The starting design was a nanobody directed at a DUF3224 domain-containing protein from Maritalea.

Target sequence: MRILAGEFTIAKWEEKSFLEVSDPAKANEADIVYNVSGDLKGQLSGKYLLIYQNEQTASYCGALQFTGTIGALEGTFFLQEIGTFANDIARTAWTIIKGSGQGDFAKIVGAGSYAATDGTVNFSLEVEGI

Starting nanobody: QVQLQESGGGLVQAGGSLRLSCAASGRTSDYYKMGWFRQAPGKEREFVAAVRKSSDKTYNADSVKGRFTISRDNAKNTVSLQMNSLKPEDTAVYYCAAASGFRLDSTYANYWGQGTQVTVSS

The predicted pose of the binder on its target:
Amino acid sequence: MRILAGEFTIAKWEEKSFLEVSDPAKANEADIVYNVSGDLKGQLSGKYLLIYQNEQTASYCGALQFTGTIGALEGTFFLQEIGTFANDIARTAWTIIKGSGQGDFAKIVGAGSYAATDGTVNFSLEVEGI
Amino acid sequence: QVQLQESGGGLVQAGGSLRLSCAASGRTSDYYKMGWFRQAPGKEREFVAAVRKSSDKTYNADSVKGRFTISRDNAKNTVSLQMNSLKPEDTAVYYCAAASGFRLDSTYANYWGQGTQVTVSS
């Protein structure tokens, strides 16, 4: 078991509505790219589904593919993301999708989290199978 | 989908003040934050300040904290940047920006204005 620490910034975040709902609620999808550094180096790319209860709160889920390196290891794997935005903080849980890894990450499993405000986001990821 | 129009730039002496304004039009429901970035010649664009669409929360870069104040008028879909105690180092093109996600970080926004020049003479 290894504990990895890293950070990311937003490279892309484009939203659009996918379902009409009554104000103030919104139902949006987002296309996401993050630039990742630290113990992981590369990108996270994927999609969110977001339900905003109002302009200040949201619940969201998503799937993101990591592409890049962990030390000398190289490949891809997918994360499931579940989180909430409230009080100007996005709090997110990550789960590595077992069986989704390729290259040096073929057997990777694990879980992680972050709490994000504005700016660079620090995350942790606890992994096995690498 | 969102158009942003800046105004209020110009030439001012060091120690002086300017007020920039930015009006949003089009699909204004497509963003949750508005703010300002600036770019001096030969330098990278940098974050200046941001405000959420429906919150009191504002965010300022350290270099302008205490001197610049961002505010919004939701009825007119505008934000303003009050710039006080201006220094020659504040000389730049100032861009209004907006973001569709609930985060506006120092490197990303979805929508950009054309920019307005601010020149601070010594």
């Amino acid at each position: 078991m290894r504990i990895l620490a890293g950070e990311f910034t937003i490279a892309k975040w484009e939203e659009k509505s996918f379902l009409e709902v009554s104000d103030p609620a919104k139902a949006n999808e987002a296309d996401i790219v993050y630039n990742v550094s630290g113990d992981l180096k590369g990108q996270l790319s994927g999609k969110y589904l977001l339900i905003y209860q109002n302009e200040q709160t949201a619940s969201y889920c998503g799937a993101l593919q990591f592409t890049g390196t962990i030390g000398a290891l190289e490949g891809t794997f997918f994360l499931q993301e579940i989180g909430t935005f409230a009080n100007d903080i996005a709090r997110t849980a990550w789960t590595i999708i077992k069986g989704s890894g390729q290259g040096d990450f073929a057997k990777i499993v694990g879980a992680g989290s972050y709490a994000a405000t504005d700016g660079t986001v620090n995350f942790s990821l606890e992994v096995e199978g690498i | 989908q969102v158009q942003l129009q800046e105004s209020g730039g110009g030439l001012v002496q060091a120690g002086g003040s300017l007020r920039l304004s930015c009006a949003a039009s089009g699909r204004t429901s497509d963003y949750y934050k508005m703010g300002w970035f600036r770019q001096a010649p030969g330098k990278e664009r940098e974050f200046v300040a941001a405000v959420r669409k429906s919150s009191d929360k504002t965010y300022n870069a350290d270099s302008v904290k205490g001197r610049f104040t961002i505010s919004r008028d939701n009825a007119k879909n505008t934000v303003s940047l009050q710039m006080n105690s201006l220094k020659p180092e504040d000389t730049a093109v100032y861009y209004c920006a907006a973001a569709s996600g609930f985060r506006l970080d120092s490197t990303y926004a979805n929508y950009w204005g054309q920019g307005t020049q601010v020149t601070v003479s010594s």

Numbering is sequential along each chain, rather than following an antibody scheme. All structures and outcomes here are computed predictions, and binding was never measured.

The binder's CDR3 lay across the target's strands, with Phe102 nestled among target Trp13, Leu50, Tyr52, Tyr60, Phe85 and Ala90. CDR1 hydrogen-bonded to target Lys26, while Arg52 and Lys57 in CDR2 formed salt bridges to target Asp88, with Arg52 also reaching target Asp118.

## Variant 1: CDR2 and CDR3

Lys57Arg/Tyr59Thr/Gly101Arg was predicted to be deleterious. Binder Lys57 and Tyr59 had met target Asp88 and Asp118, respectively, and Gly101 had grazed target Trp13, Glu15 and Tyr52. Arginine may have been too bulky there, but the variant could not be placed reliably enough to tell.

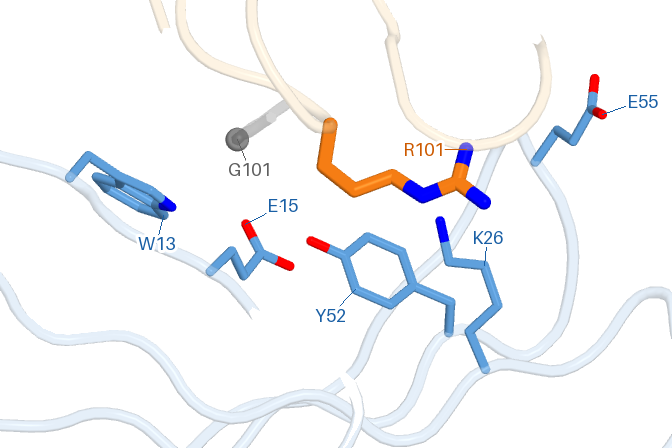
Gly101Arg near target Trp13, Glu15 and Tyr52, with the old residue gray, the new one orange and the target blue. Throughout, dashed lines are the polar contacts of just the one model drawn; the text follows the consensus of the predictions, so the two can differ.

## Variant 2: position 103

Arg103Tyr was predicted to be neutral. The binder kept its contact with target Trp13, exchanged a hydrogen bond to target Tyr34 for one to Tyr114, and reached target Ile10, Ala90, Ala116 and Val121. The extra nonpolar contact brought no net gain, and the starting sequence stayed.

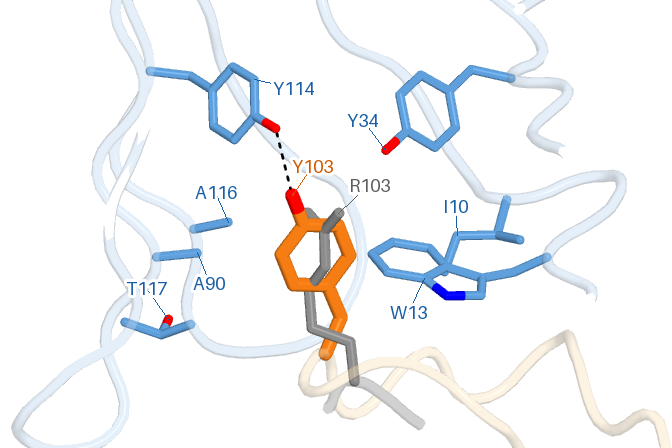
Arg103Tyr with target Trp13, Tyr34 and Tyr114.

## Variant 3: positions 29 and 100

Ser29Asp/Ser100Tyr was predicted to stabilize the complex and became the working design. The pose shifted, and binder position 100 traded a hydrogen bond to target Trp13's backbone for ring contacts with target Lys16, Lys26 and Asn28. Binder Asp29 lost serine's backbone bond to target Lys26 and sat near the like-charged target Asp23. Tyrosine seems the likelier contributor, though it was not tested alone.

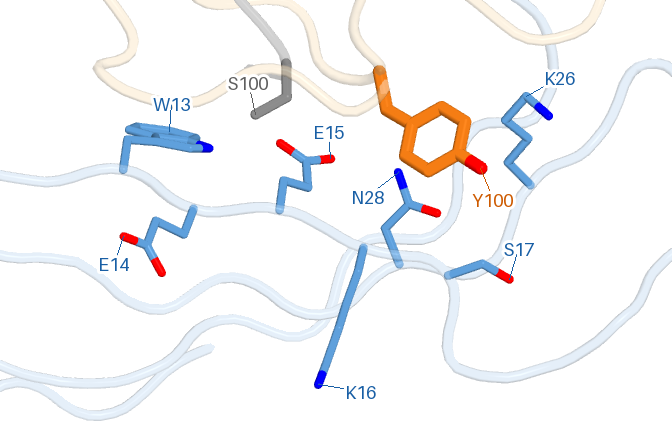
Ser100Tyr with target Trp13, Lys16, Lys26 and Asn28.

## Variant 4: position 32

Tyr32Asn was predicted to be strongly beneficial and was carried forward. The binder's tyrosine had bonded to target Pro24's backbone and rested against target Lys26, Tyr52 and Glu55. Asparagine bonded to target Glu55's backbone instead, and binder Tyr100 gained contact with target Tyr52, suggesting that the smaller residue made room for that ring.

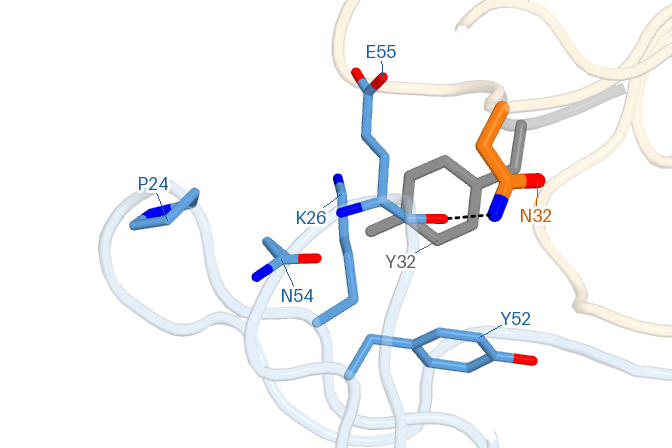
Tyr32Asn with target Pro24, Lys26, Tyr52 and Glu55.

## Variant 5: position 103

Arg103Trp was predicted to destabilize the complex and was dropped. By now, binder Arg103 formed a salt bridge with target Asp118 and a hydrogen bond to target Gly119's backbone. Tryptophan covered more surface, including target Ala90, Ala116 and Val121, but made neither bond. Arginine had lacked these bonds in variant 2, perhaps explaining why an aromatic ring was tolerated then.

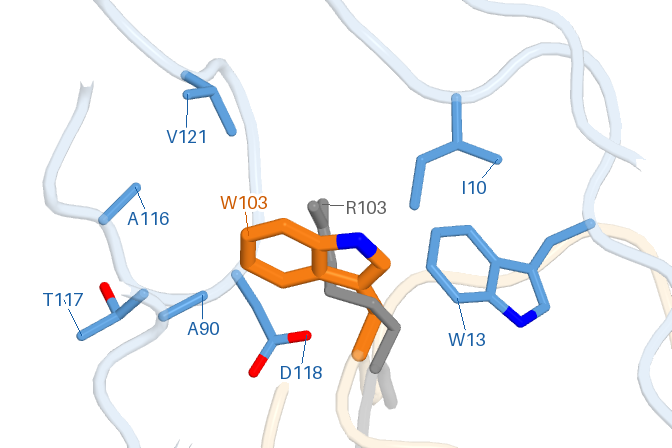
Arg103Trp with target Ile10, Trp13, Ala116 and Asp118.

## Variant 6: positions 59 and 103

For Tyr59Pro/Arg103Tyr, the prediction was strongly deleterious. Binder Tyr59 had covered target Asp118 and Gly119, whereas proline only brushed Asp118. Binder Tyr103 also gave up arginine's bonds to that loop, so either substitution could have been costly.

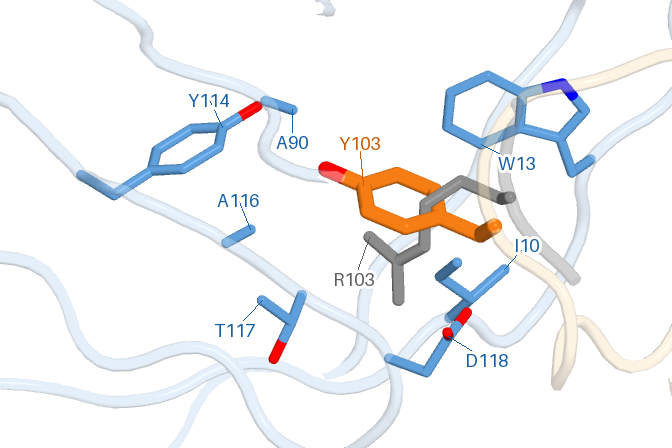
Arg103Tyr with target Ile10, Trp13 and Asp118.

## Variant 7: position 105

Asp105Thr was predicted to destabilize the complex greatly. Threonine removed a like charge beside target Asp118 and touched target Ile10, but lost aspartate's hydrogen bond to target Gly119's backbone. Binder Arg103 also lost its bonds to that loop, suggesting that Asp105 helped organize the local network.

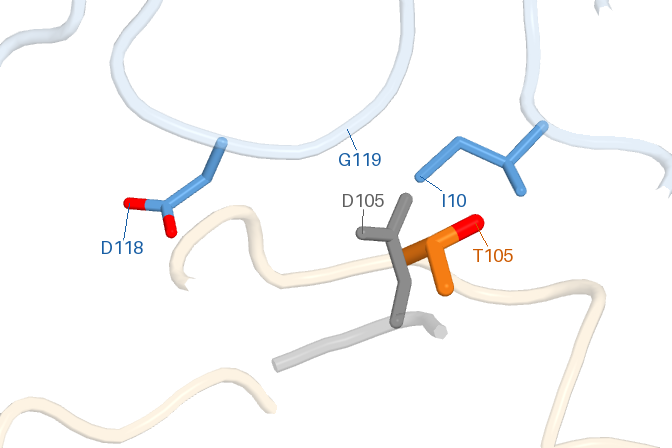
Asp105Thr with target Ile10, Asp118 and Gly119.

## Variant 8: CDR2 and CDR3

Ser54Tyr/Ala99Ile/Arg103Trp was predicted to be deleterious. In a shifted pose, binder position 54 left target Gln56 for Asp23, Pro24 and Glu55, while position 99 still made no lasting contact. Binder Trp103 moved toward target Phe85 and Asp88 without arginine's salt bridge. Having been unfavorable alone, it was the likeliest cause.

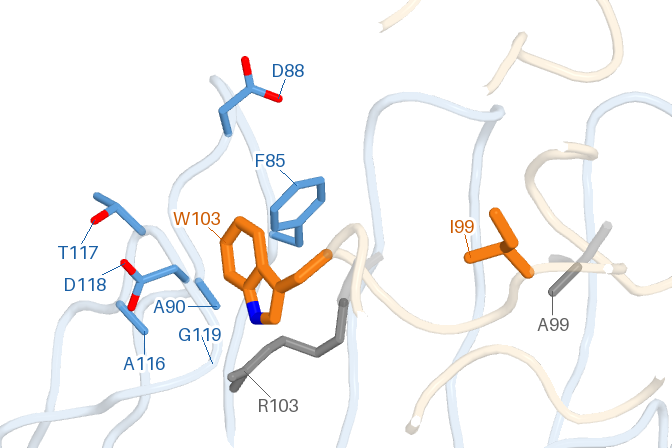
Arg103Trp/Ala99Ile with target Phe85, Asp88 and Asp118.

## Variant 9: positions 102, 104 and 105

Phe102Met/Leu104Ile/Asp105Gly was predicted to be highly destabilizing. Binder Met102 retained most of phenylalanine's neighbors except target Ala58, and Ile104 kept leucine's contacts with target Asp118. Binder Gly105 bonded to Asp118 through its backbone but lost target Gly119. These modest changes did not single out a cause.

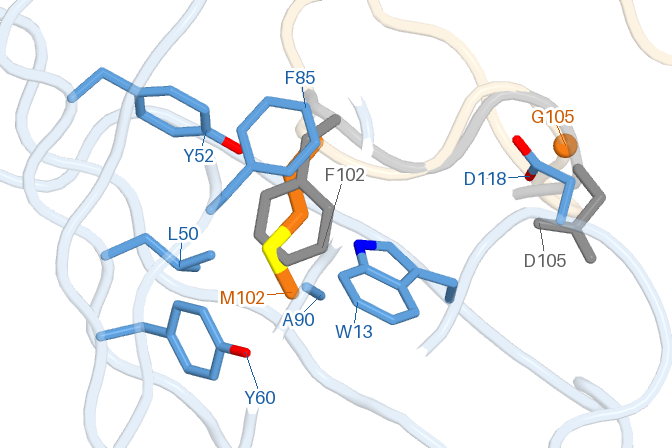
Phe102Met/Asp105Gly with target Trp13, Tyr52, Tyr60, Phe85 and Asp118.

## Variant 10: position 104

On its own, Leu104Ile was predicted to be strongly deleterious. The binder residue still touched target Asp118 but lost its backbone hydrogen bond there. That bond had survived with isoleucine in variant 9, so it is an incomplete explanation; branching close to the backbone may have strained CDR3.

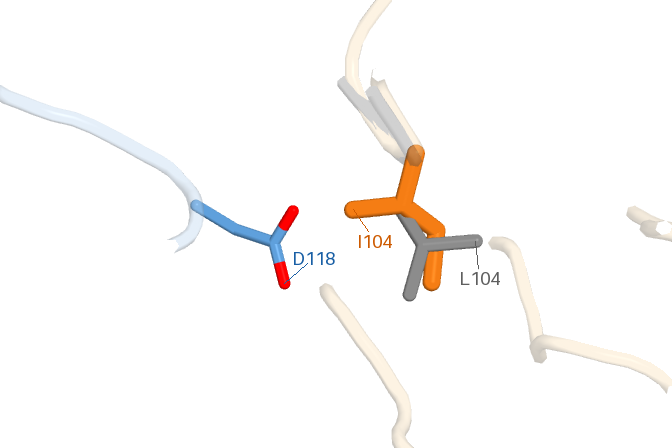
Leu104Ile beside target Asp118.

## Variant 11: positions 59 and 107

A large destabilization was predicted for Tyr59Val/Thr107Tyr. Binder Val59 reached target Asp118 but no longer Gly119. Binder Thr107 had touched target Lys12 and bonded to Trp13's backbone, whereas tyrosine met only target Ala11. A small hydroxyl side chain may suit this strand better, although the two effects were not separated.

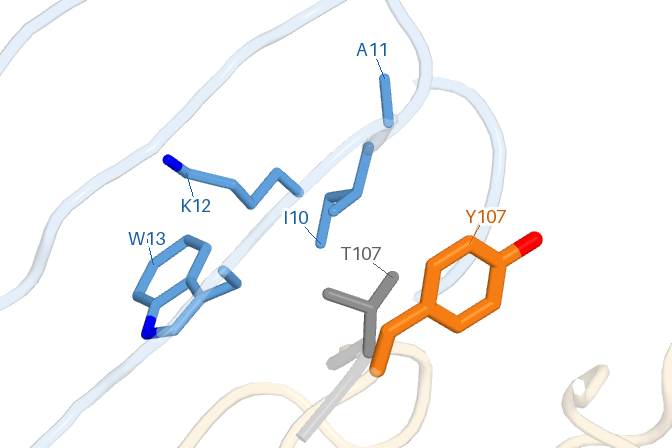
Thr107Tyr with target Ala11, Lys12 and Trp13.

## Variant 12: positions 53, 59 and 104

Lys53His/Tyr59Asn/Leu104Asn was predicted to be highly deleterious. Binder His53 gave up lysine's salt bridge to target Glu55, and Asn59 lost touch with target Gly119. Binder Asn104 preserved leucine's contacts with target Asp118, so the visible losses pointed toward CDR2.

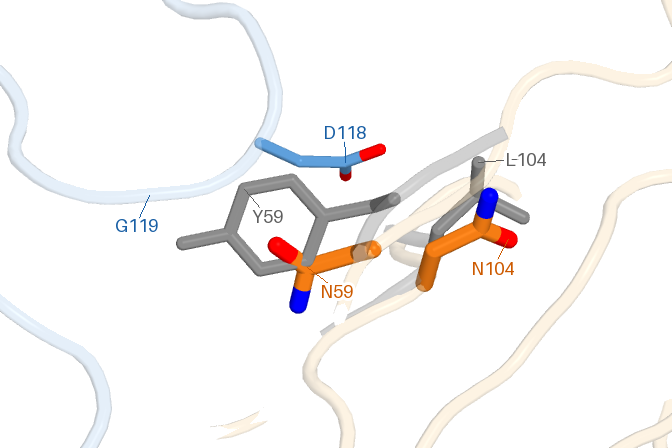
Leu104Asn/Tyr59Asn with target Asp118 and Gly119.

## Variant 13: position 32

Asn32Lys was predicted to destabilize the complex severely. Lysine abandoned the bond to target Glu55's backbone, lay against target Tyr52 and brought positive charge near target Lys26. The pose shifted, and binder Lys53 lost its salt bridge. Both length and charge probably counted against the substitution.

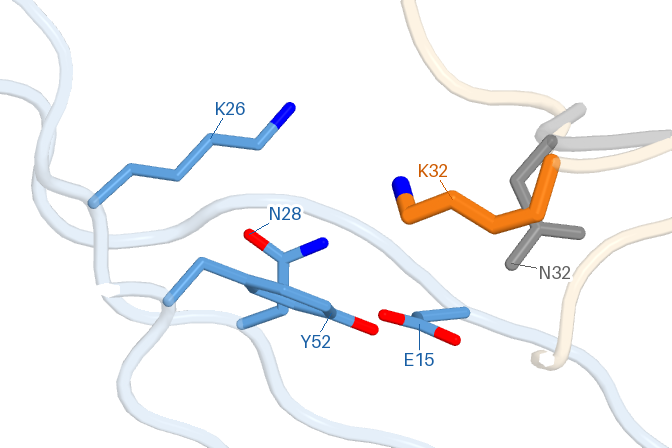
Asn32Lys with target Lys26 and Tyr52, the old binder overlaid on the new pose.

## Variant 14: positions 100, 102 and 105

Tyr100Ser/Phe102Leu/Asp105Ser gave a strongly deleterious prediction. In a shifted pose, binder Ser100 touched target Glu15 in place of Lys26, Tyr52 and Glu55. Binder Leu102 lost target Ala58, Ala90 and the backbone bond to Tyr52, while Ser105 lost target Gly119. Each smaller side chain may have contributed.

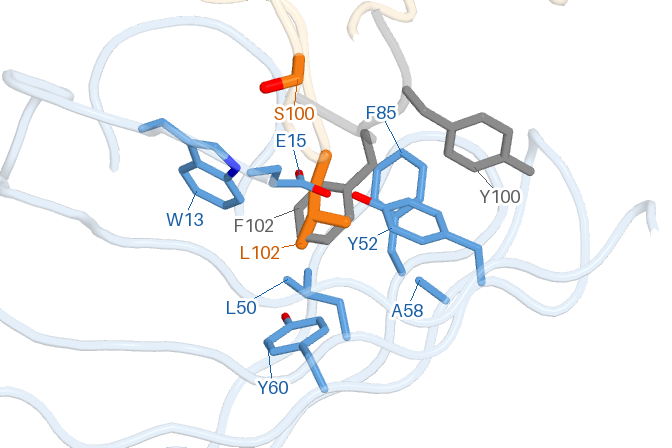
Phe102Leu/Tyr100Ser with target Trp13, Glu15, Tyr52 and Phe85.

## Variant 15: positions 29, 54 and 106

Asp29Ser/Ser54Tyr/Ser106Glu was predicted to be beneficial and became the working design. Restoring binder Ser29 replaced a like-charge pairing with a hydrogen bond to target Asp23. Binder Tyr54 gave up serine's bond to target Gln56, but lay along target Glu55 and Gln56 and bonded to Asp88. Binder Glu106 added a hydrogen bond to target Trp13, despite approaching the negative target Glu15. The gain could not be assigned to any one substitution.

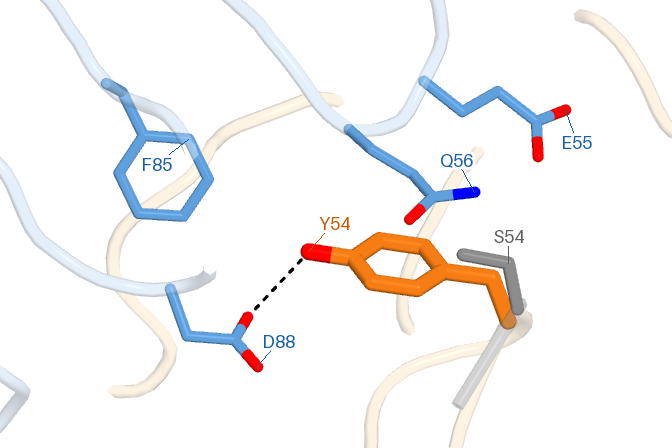
Ser54Tyr with target Glu55, Gln56 and Asp88.

## Variant 16: positions 53 and 54

Lys53Gln/Tyr54Pro was predicted to be destabilizing. Uncharged binder Gln53 lost the salt bridge to target Glu55. Binder Pro54 stayed against target Glu55 and Gln56 but had no hydroxyl to offer target Asp88. Both polar links plausibly mattered.

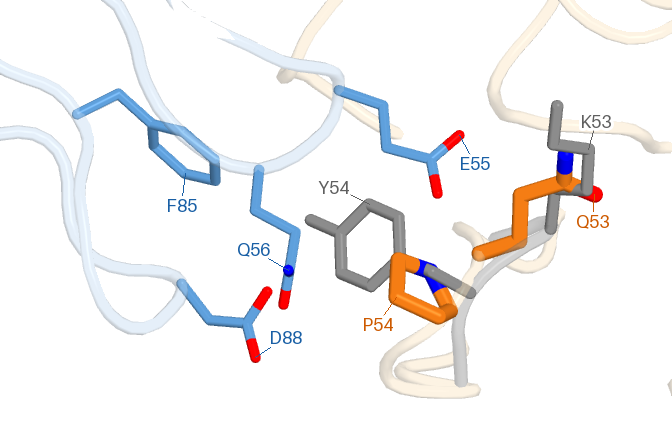
Tyr54Pro/Lys53Gln with target Glu55, Gln56 and Asp88.

## Variant 17: position 100

Tyr100Arg was predicted to be strongly deleterious. Arginine still lay against target Lys26, Tyr52 and Glu55, but exchanged hydrogen bonds to target Asn28 and Glu55 for one to Pro24's backbone. As in variant 13, positive charge near target Lys26 was a likely liability.

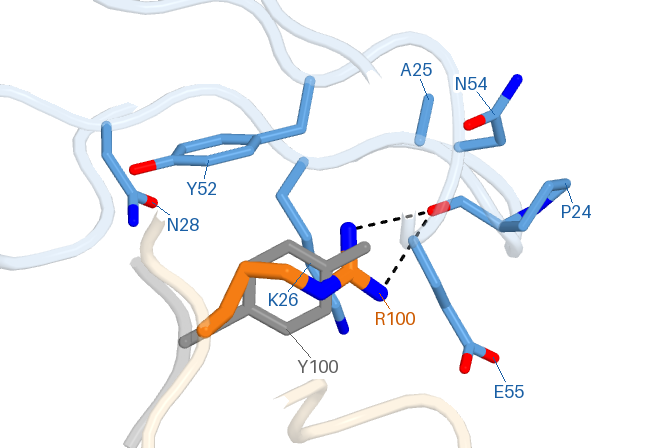
Tyr100Arg with target Pro24, Lys26, Asn28, Tyr52 and Glu55.

## The final design and the target's preferences

Variant 15 was the best overall, differing from the start by Tyr32Asn/Ser54Tyr/Ser100Tyr/Ser106Glu. It was predicted to form a far more stable complex, with a confidently modelled interface.

Final nanobody: QVQLQESGGGLVQAGGSLRLSCAASGRTSDYNKMGWFRQAPGKEREFVAAVRKYSDKTYNADSVKGRFTISRDNAKNTVSLQMNSLKPEDTAVYYCAAAYGFRLDETYANYWGQGTQVTVSS

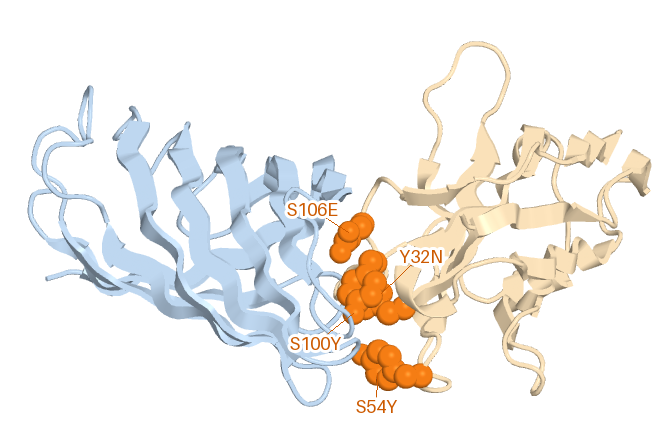
The final complex, with the target pale blue, the binder pale orange and side chains that differ from the start as orange spheres.

The predictions favor a hydrophobic anchor, binder Phe102, among target Trp13, Leu50, Tyr52, Tyr60 and Phe85, though its replacements were only tested in combination. Beside it, target Lys26, Tyr52 and Glu55 suit an uncharged aromatic at binder position 100 and a compact amide at 32.

Around the target's Asp118–Gly119 loop, the predictions favor binder Arg103 for its salt bridge, Leu104 over isoleucine, and Asp105 for its hydrogen bond. Combined substitutions give weaker support to binder Tyr59 over that loop, Lys53 against target Glu55, Tyr54 toward target Asp88, Ser29 near target Asp23, and Glu106 and Thr107 along target Trp13.

The predictions argue against adding positive charge near target Lys26, trading the binder's bonds to the Asp118 loop for nonpolar bulk, and removing a like charge without considering the hydrogen bonds it supports.